The target is an AMP-binding enzyme C-terminal domain-containing protein from Desulfofundulus, and the sequence used may be just one domain of it.

Target sequence: MLKVVKNSPTPREITREQFLFRSIEAALFQHPAVKDAAVDLVWDKKGRQLLVAYVVPSTPELSPTALKNFICRNPEIPWNEQPRRYLLVPAIPRTPSGKLQRQKLINYYLQAIDSSNRKKLFSSK

The binder began as an 88-residue helical minibinder: MSLEEEIESDIEDMKELFRDIINYAKSLYADIEKMREGGASEEEIAEFIRKEMRNFEKFLESAMEYLFKLLVELFERMAELRRRRRSQ

Folding the sequences together gives this model.
């Protein structure tokens, strides 16, 4: 009966990565101030993979800290599987058919780290 | 990335982990205060605390597992750094 509902793909047909992304996105959509969201992996400047959440807020009061706390409190998501960064974005880039444009999505992350590096250059000394 | 930069990165990851633990505890305290201000019964608050402490234990379990991994990696990097400095 449950397999009829979800088109019954076997667990081995679902990558662990895709399952994780779907789980985090579903958790984010439980927050009433989340209009849209996407989760993706990036390579940080140290060459490590880290998970980033990109969130379109429905209100200006939503903060990355509030999203982090909300996800930390979800008992179904271990800490080490949670996003390391939460970025508030104006829109999730999708094709007209609704497919996520991952190459455009990464630009939000690259902009965020560039702003952080400029702050360090001006404030270190 | 240099070995010194990797060590510093591990330390920053540990700081973030402990910050998240502290913020979790603060958010629980804030929720309980909000329930009392909203007129929740003592029985409702007790059940909330019991449930949330089990959730907090799950969070801490996953956080501590990751912390141990970070500590092993950090100490291995520190030992490697010491070896390189002795051979100079």
């Amino acid at each position: 009966m449950l397999k009829v509902v979800k088109n019954s793909p076997t667990p081995r047909e679902i990558t662990r990565e895709q399952f994780l992304f779907r789980s985090i996105e579903a958790a984010l959509f439980q927050h009433p101030a989340v209009k849209d969201a996407a989760v993706d992996l990036v390579w940080d400047k140290k060459g490590r993979q880290l998970l980033v959440a990109y969130v379109v807020p429905s209100t200006p009061e939503l903060s990355p800290t509030a999203l982090k706390n909300f996800i930390c409190r979800n008992p179904e998501i271990p800490w080490n599987e949670q996003p390391r960064r939460y970025l508030l974005v104006p829109a999730i880039p999708r094709t007209p058919s609704g497919k996520l444009q991952r190459q455009k999505l990464i630009n939000y992350y690259l902009q965020a780290i560039d702003s952080s590096n400029r702050k360090k250059l001006f404030s270190s000394k | 990335m240099s070995l010194e930069e990797e060590i510093e990165s591990d330390i920053e990851d540990m700081k973030e982990l402990f910050r998240d633990i502290i913020n979790y505890a603060k958010s629980l305290y804030a929720d309980i205060e909000k329930m009392r201000e909203g007129g929740a019964s003592e029985e409702e608050i007790a059940e909330f605390i019991r449930k949330e402490m089990r959730n907090f234990e799950k969070f801490l379990e996953s956080a501590m597992e990751y912390l141990f991994k970070l500590l092993v990696e950090l100490f291995e990097r520190m030992a490697e750094l010491r070896r390189r400095r002795r051979s100079q």

The site takes in the target's helical residues K68, N69, C72, R73 and W79, strand residues G47 and R48, and loop residues K46, P75, P78 and R84. It is rich in positive charge, and the starting binder lay across it with its first and second helices. All structures and binding effects described here were predicted by computation, and none was measured in a laboratory.

Each design was made from the baseline, the best design up to that point, and compared with it. Mutations were carried forward only when they produced a new baseline.

## Design 1: S27→G + N55→T

In the binder's first helix, S27 hydrogen-bonded to target R73, while N55 in the second helix packed against target P75. When S27→G + N55→T was introduced, predicted binding weakened. T55 still met P75, but G27 only grazed R73. The lost hydrogen bond is a plausible cause, and glycine also tends to loosen a helix, though the threonine may have contributed.

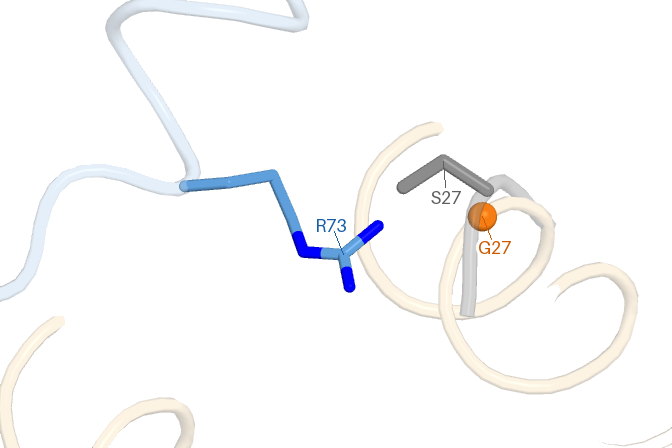
S27→G beside target R73, with the old side chain in gray, the new one in orange and target residues in blue. Throughout, dashed lines are the polar contacts of just the one model drawn; only those that persist from model to model count as bonds in the text.

## Design 2: A25→P + L71→Q

Neither A25 in the binder's first helix nor L71 in its second had a steady target contact. With A25→P + L71→Q installed, the design proved a better binder in the model and became the baseline. The new residues stayed off the target too, but binder E16 now packed on target W79, and binder S27 on target N69. Proline can bend a helix and may have reseated this one, but the mutations' effects cannot be separated.

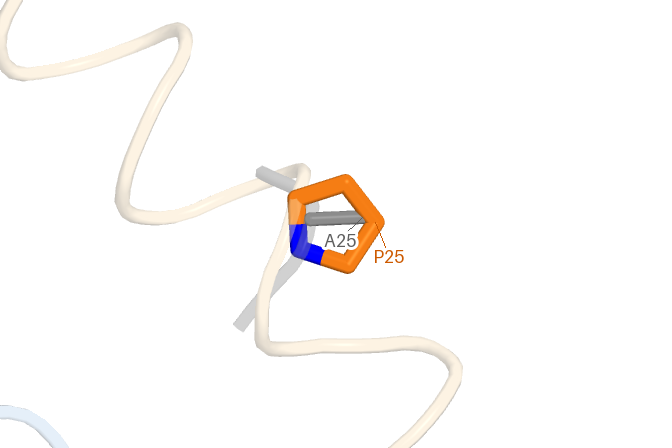
A25→P, with no target residue close enough to draw.

## Design 3: E12→Q + N55→I

Binder E12, in the first helix, just brushed target R48, and N55 rested on target P75. The pair E12→Q + N55→I weakened the predicted interaction. Q12 still brushed R48, and I55 reached R73 as well as P75, so added contact was not enough. Both replacements tried at position 55 were beta-branched and may have fitted poorly, although removing a negative charge near R48 could also explain this result.

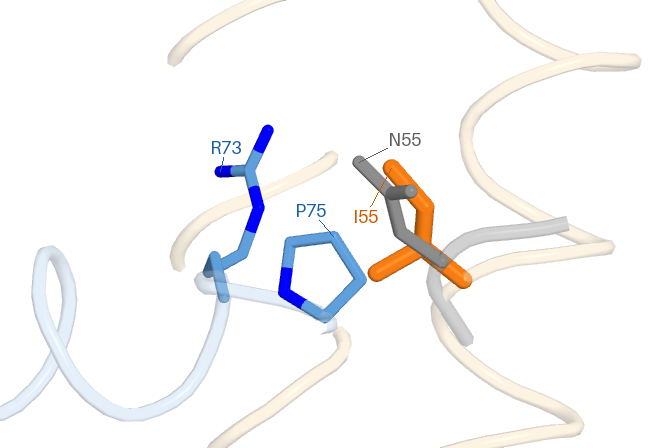
N55→I with target R73 and P75.

## Design 4: S27→K + K58→N

Binder S27 lay against target N69 and made a backbone hydrogen bond with R73, while K58 in the second helix packed on target P75. On trying S27→K + K58→N, computed binding dropped sharply. No reliable pose emerged, so there were no new contacts to read. A long, positive lysine next to R73 probably brought crowding and repulsion, and the shorter N58 may have lost P75.

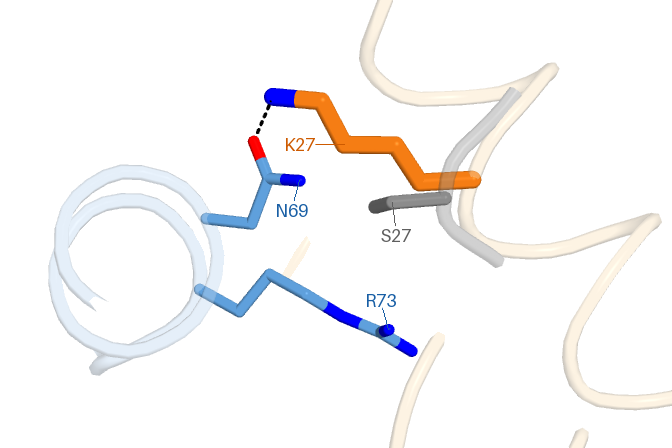
S27→K with target N69 and R73.

## Design 5: M1→S + E8→V

The binder's N-terminal M1 packed against target K46 and G47, and E8 in the first helix lightly touched K46. The M1→S + E8→V variant was predicted to bind less tightly than the baseline. Neither new residue held a target contact, and a new salt bridge from binder K58 to target E76 did not compensate. Losing methionine's flexible, nonpolar reach and an acid near K46 likely loosened this end of the interface.

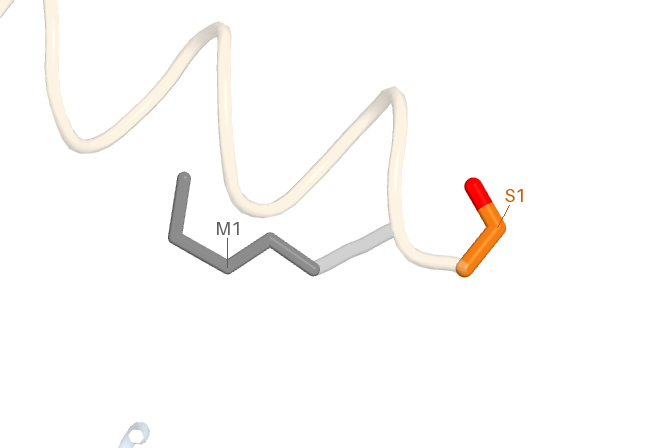
M1→S, with the old binder laid onto the new pose and no target residue near enough to draw.

## Design 6: E8→K + Y66→W

Binder E8 sat at the fringe of target K46, and Y66 in the second helix packed on target W79 and N80. Once E8→K + Y66→W was introduced, modelled binding weakened. K8 made no steady contact, and W66 kept the tyrosine's partners without adding any. The charge reversal near a target lysine may have hurt, or the larger ring may have been awkward to accommodate.

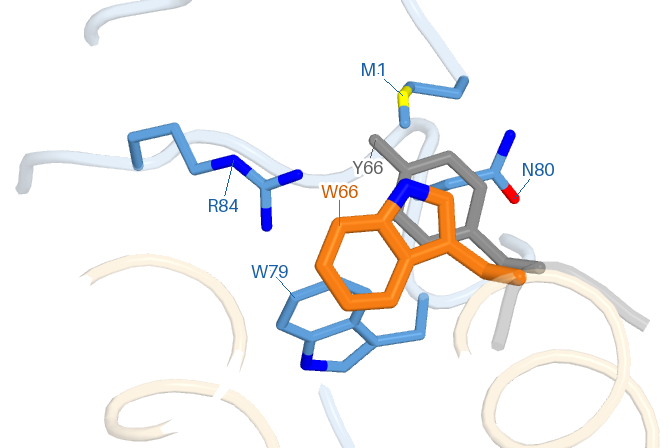
Y66→W with target M1, W79, N80 and R84.

## Design 7: E6→K + L28→V

Both positions lie in the binder's first helix, where E6 had no steady target contact and L28 only grazed target R73. With E6→K + L28→V installed, the design was a superior binder by prediction and became the baseline. K6 stayed clear of the target, while V28 packed against R73. The compact valine may have suited the nonpolar stem of that arginine, though an indirect effect of K6 cannot be excluded.

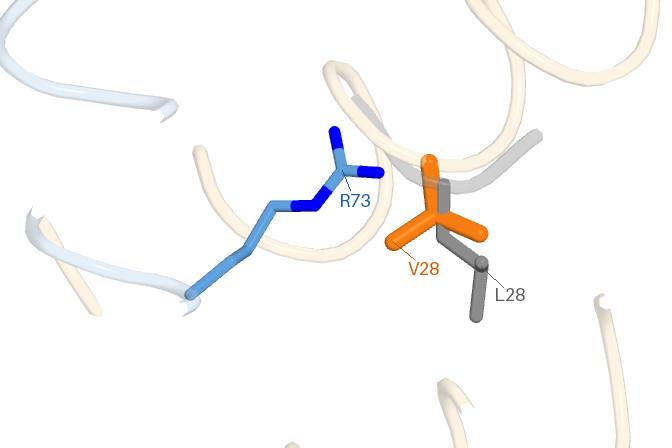
L28→V with target R73.

## Design 8: F68→K + E73→T

The binder's own F68 and E73, in its second helix, had no lasting contact with the target. Making F68→K + E73→T left the predicted interaction about the same, and the baseline stood. The replacements also stayed off the target, which probably explains why such different chemistry was tolerated.

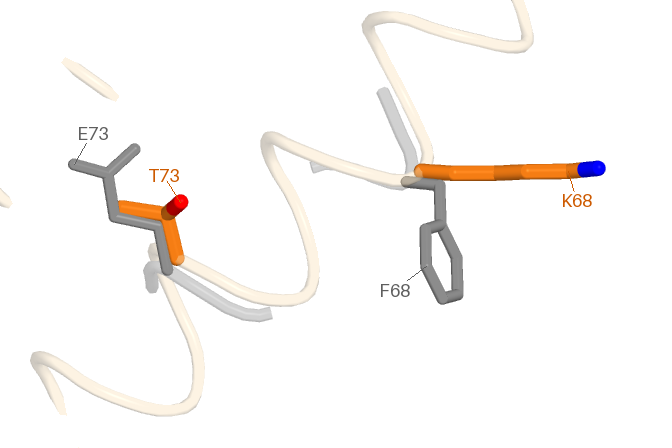
F68→K + E73→T, with no target residue close enough to draw.

## Design 9: D10→Q + L17→V

In the binder's first helix, D10 had no steady partner on the target, whereas L17 packed against target W79. With D10→Q + L17→V, binding fell in the model. Q10 made no steady contact, V17 still touched W79, and binder E16 gained a salt bridge to target K68. The contacts alone do not explain the decline, but the shorter valine may have covered the indole ring less well.

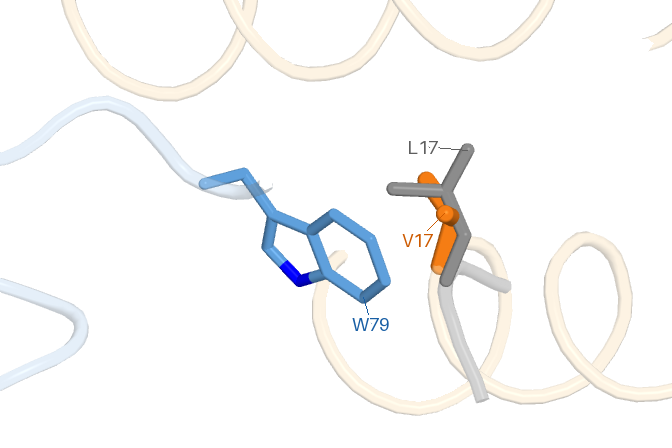
L17→V with target W79.

## Design 10: D13→S + L17→V

Binder D13, in the first helix, formed salt bridges with target R48 and R84, one turn from where L17 met W79. The D13→S + L17→V variant was computed to bind less tightly than the baseline. S13 merely brushed R48 and W79, and V17 remained on W79. The lost charge pairing could account for this, but so could the valine, shared with design 9.

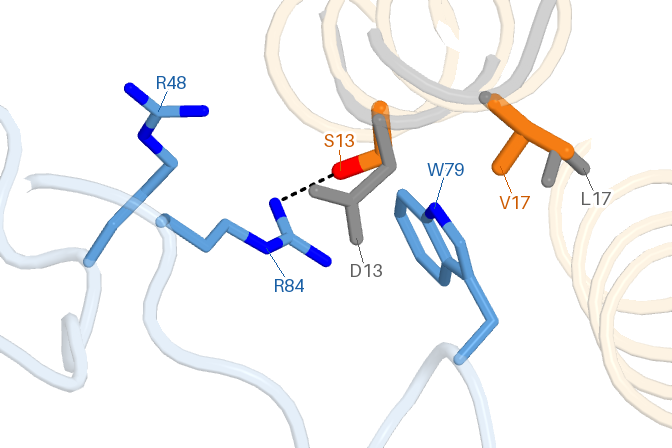
D13→S + L17→V with target R48, W79 and R84.

## Design 11: E5→D + D13→S

Near the start of the binder's first helix, E5 grazed target K46, while D13 paired with target R48 and R84. When E5→D + D13→S was introduced, predicted binding stayed about the same, and neither mutation was kept. D5 packed on K46, and S13 made only glancing contact with R48, W79 and R84. Either the salt bridges were worth little or D5 offset their loss. This made L17→V the stronger suspect in design 10, without isolating it.

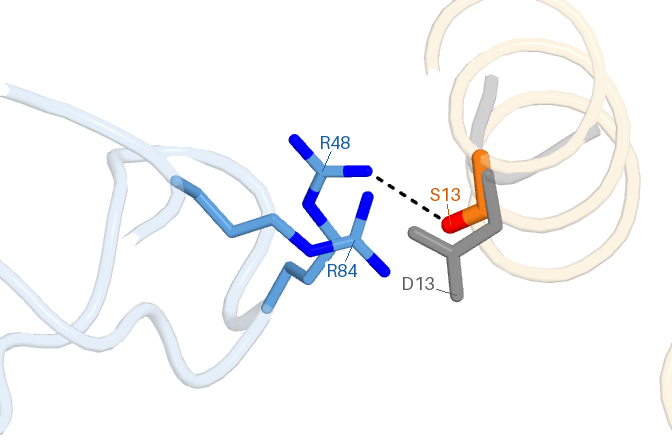
D13→S with target R48 and R84.

## Design 12: E5→P + D13→R

Here again the starting points were binder E5, at the edge of target K46, and D13, salt-bridged to target R48 and R84. With E5→P + D13→R installed, the design was a far poorer binder in the model and had no dependable pose. An arginine facing target arginines probably caused repulsion that neutral serine had avoided. The proline may also have disturbed the start of the helix.

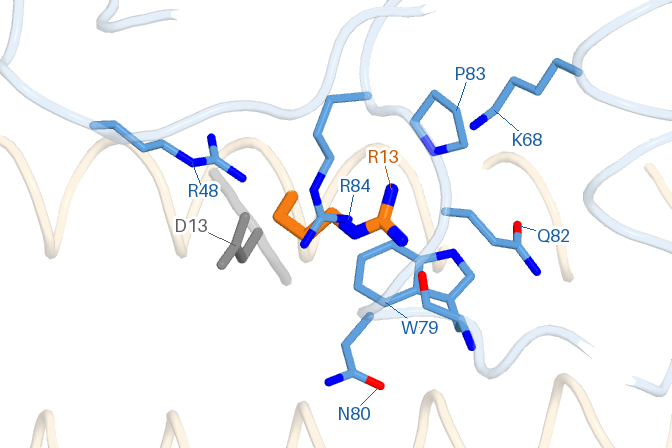
D13→R laid onto the earlier design's pose, near target residues including R48, W79 and R84.

## Design 13: S27→T + F59→N

Binder S27 touched target N69 and hydrogen-bonded to R73, and F59 in the second helix packed on target C72 and W79. The combination S27→T + F59→N greatly weakened the predicted interaction, leaving no trustworthy pose. Threonine retains a hydroxyl, whereas asparagine cannot replace a phenyl ring on a nonpolar patch. That makes F59→N the likelier cause, though branching at position 27 may have mattered too.

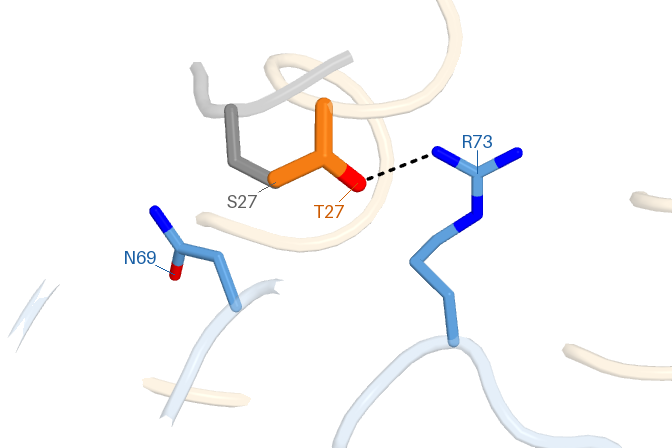
S27→T with target N69 and R73.

## Design 14: E16→A + V28→T

Along the binder's first helix, E16 packed on target W79 and formed a salt bridge with R84, while V28 rested against target R73. On trying E16→A + V28→T, computed binding dropped. A16 kept W79 but lost the salt bridge, and T28 scarcely reached R73, although binder S27 now packed there. Both the missing charge and the swap of a methyl for a hydroxyl could have been costly.

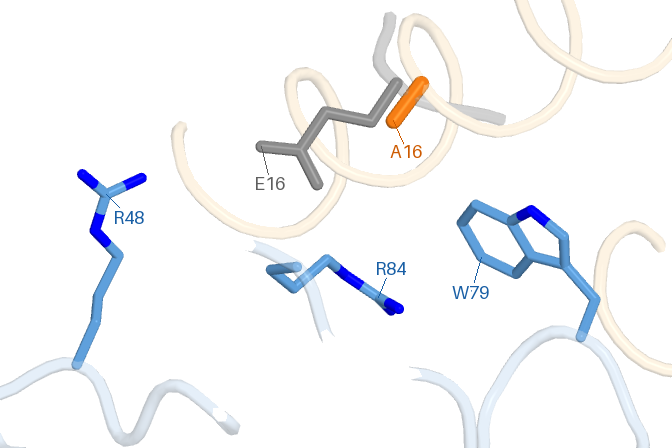
E16→A with target R48, W79 and R84.

## Design 15: S27→Q + S62→V

Binder S27 lay against target N69 and hydrogen-bonded to R73. In the second helix, S62 packed on target P78 and hydrogen-bonded to the backbone of W79. The S27→Q + S62→V variant was expected to bind less tightly than the baseline.

Q27 touched both N69 and R73 but hydrogen-bonded only to N69, and binder V28 lost its packing on R73. V62 kept P78 but had no hydroxyl for the W79 backbone. Binder E16 gained a salt bridge to target K68, yet the small serines seem to have supplied better-placed hydrogen bonds.

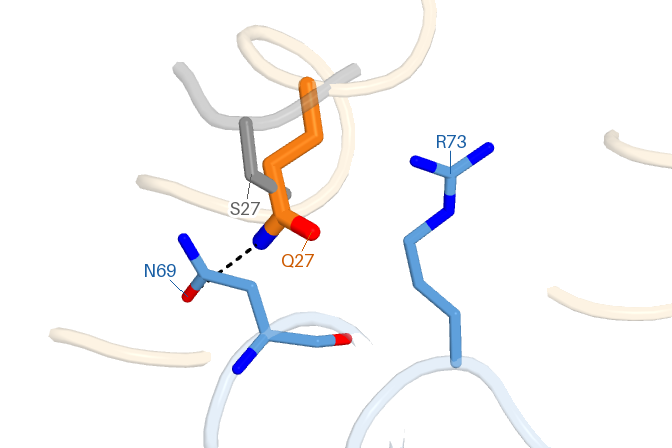
S27→Q with target N69 and R73.

## Design 16: D20→W + V28→E

Binder D20, midway along the first helix, formed a salt bridge with target K68 and a hydrogen bond with W79, and V28 packed on R73. When D20→W + V28→E was introduced, predicted binding weakened severely, and the complex could not be placed with confidence. Tryptophan removed the carboxylate and probably crowded the site. E28 might have paired with R73, but could instead have clashed electrostatically with binder D31 and E52, which had paired with that arginine at the start.

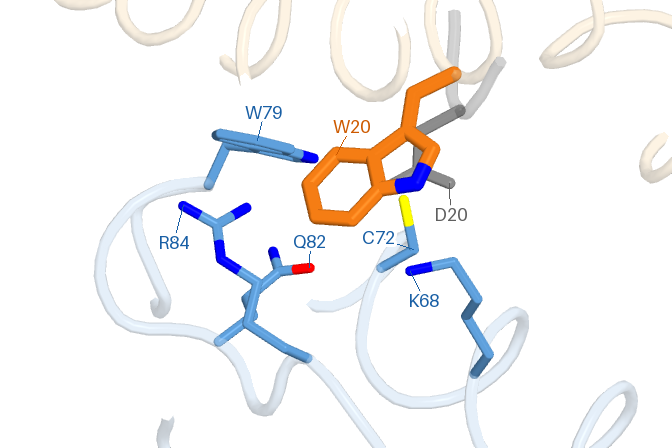
D20→W laid onto the earlier design's pose, near target K68, C72, W79, Q82 and R84.

## Design 17: E5→D + Y66→A

Binder E5 made slight contact with target K46, and Y66 lay on target W79 and N80. With E5→D + Y66→A installed, the design proved a better binder by computation and became the baseline. D5 packed on K46, A66 kept W79 while giving up N80, and binder E16 gained a salt bridge to target K68. Together with design 6, this suggested that position 66 needed no large ring. D5 gained the same contact in design 11, however, and may deserve some or all of the credit.

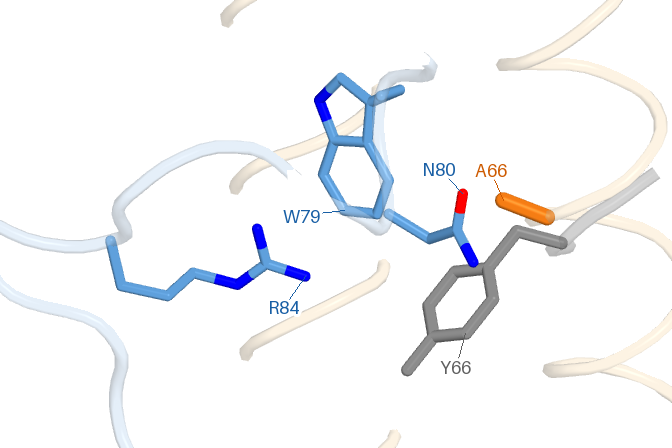
Y66→A with target W79, N80 and R84.

## Design 18: L17→V + E52→H

Binder L17 packed on target W79, and E52 in the second helix formed a salt bridge with target R73. The pair L17→V + E52→H weakened the modelled interaction by a large margin. V17 stayed on W79, and H52 touched R73 without the salt bridge. Binder N55 gained a hydrogen bond to the R73 backbone, while D20 lost its packing on target C72. The earlier V17 designs had fallen less, so losing the acid at position 52 probably added to the damage.

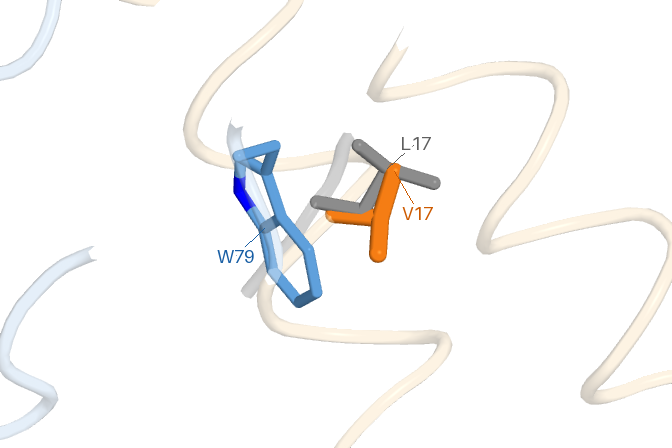
L17→V with target W79.

## Design 19: E8→Q + Y24→D

In the binder's first helix, E8 brushed target K46, and Y24 packed against target C72 and R73. With E8→Q + Y24→D, binding fell steeply in the model, and no convincing pose remained. Other changes at position 8 had come with smaller declines, which points toward Y24→D. Aspartate's charge might seem suited to R73, but it probably could not replace the ring's broad packing surface.

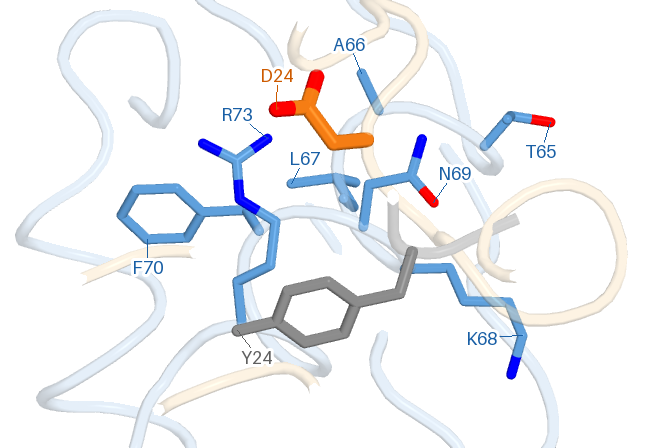
Y24→D laid onto the earlier design's pose, near target residues including K68, N69 and R73.

## What the target wants

The best design overall was design 17, carrying E5→D + E6→K + A25→P + L28→V + Y66→A + L71→Q. It was predicted to bind far better than the start, with a confidently modelled interface.

Final sequence: MSLEDKIESDIEDMKELFRDIINYPKSVYADIEKMREGGASEEEIAEFIRKEMRNFEKFLESAMEALFKLQVELFERMAELRRRRRSQ

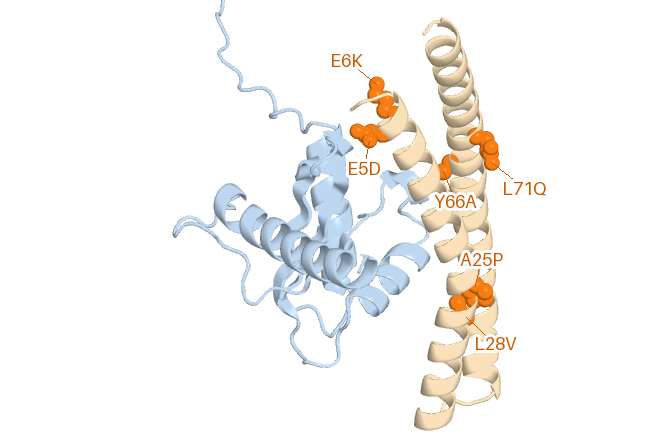
The final complex, with the target in pale blue, the binder in pale orange and side chains that differ from the start as orange spheres.

Since every mutation came paired with another, preferences at single positions remain inferences. The predictions favored a nonpolar center over target C72 and W79, made of aromatic rings at binder positions 24 and 59 and leucine at 17. Around it they favored acids facing the target's positive charges: binder D20 for K68, E16 for K68 and R84, and E52 for R73, alongside the unmutated D31. Binder D13 also paired with R84, although serine was tolerated there in the company of D5.

Small side chains were preferred at several binder positions: hydrogen-bonding serines at 27 and 62, valine at 28 against target R73, and alanine at 66 beside W79. At the edges, the best design held target K46 with binder M1 and D5, and target P75 with binder N55 and K58.

The predictions argued against positive charge at binder positions 13 and 27, bulk at 20, and shortening L17 or neutralizing E52. They also disfavored trading the rings at 24 and 59 for small polar side chains.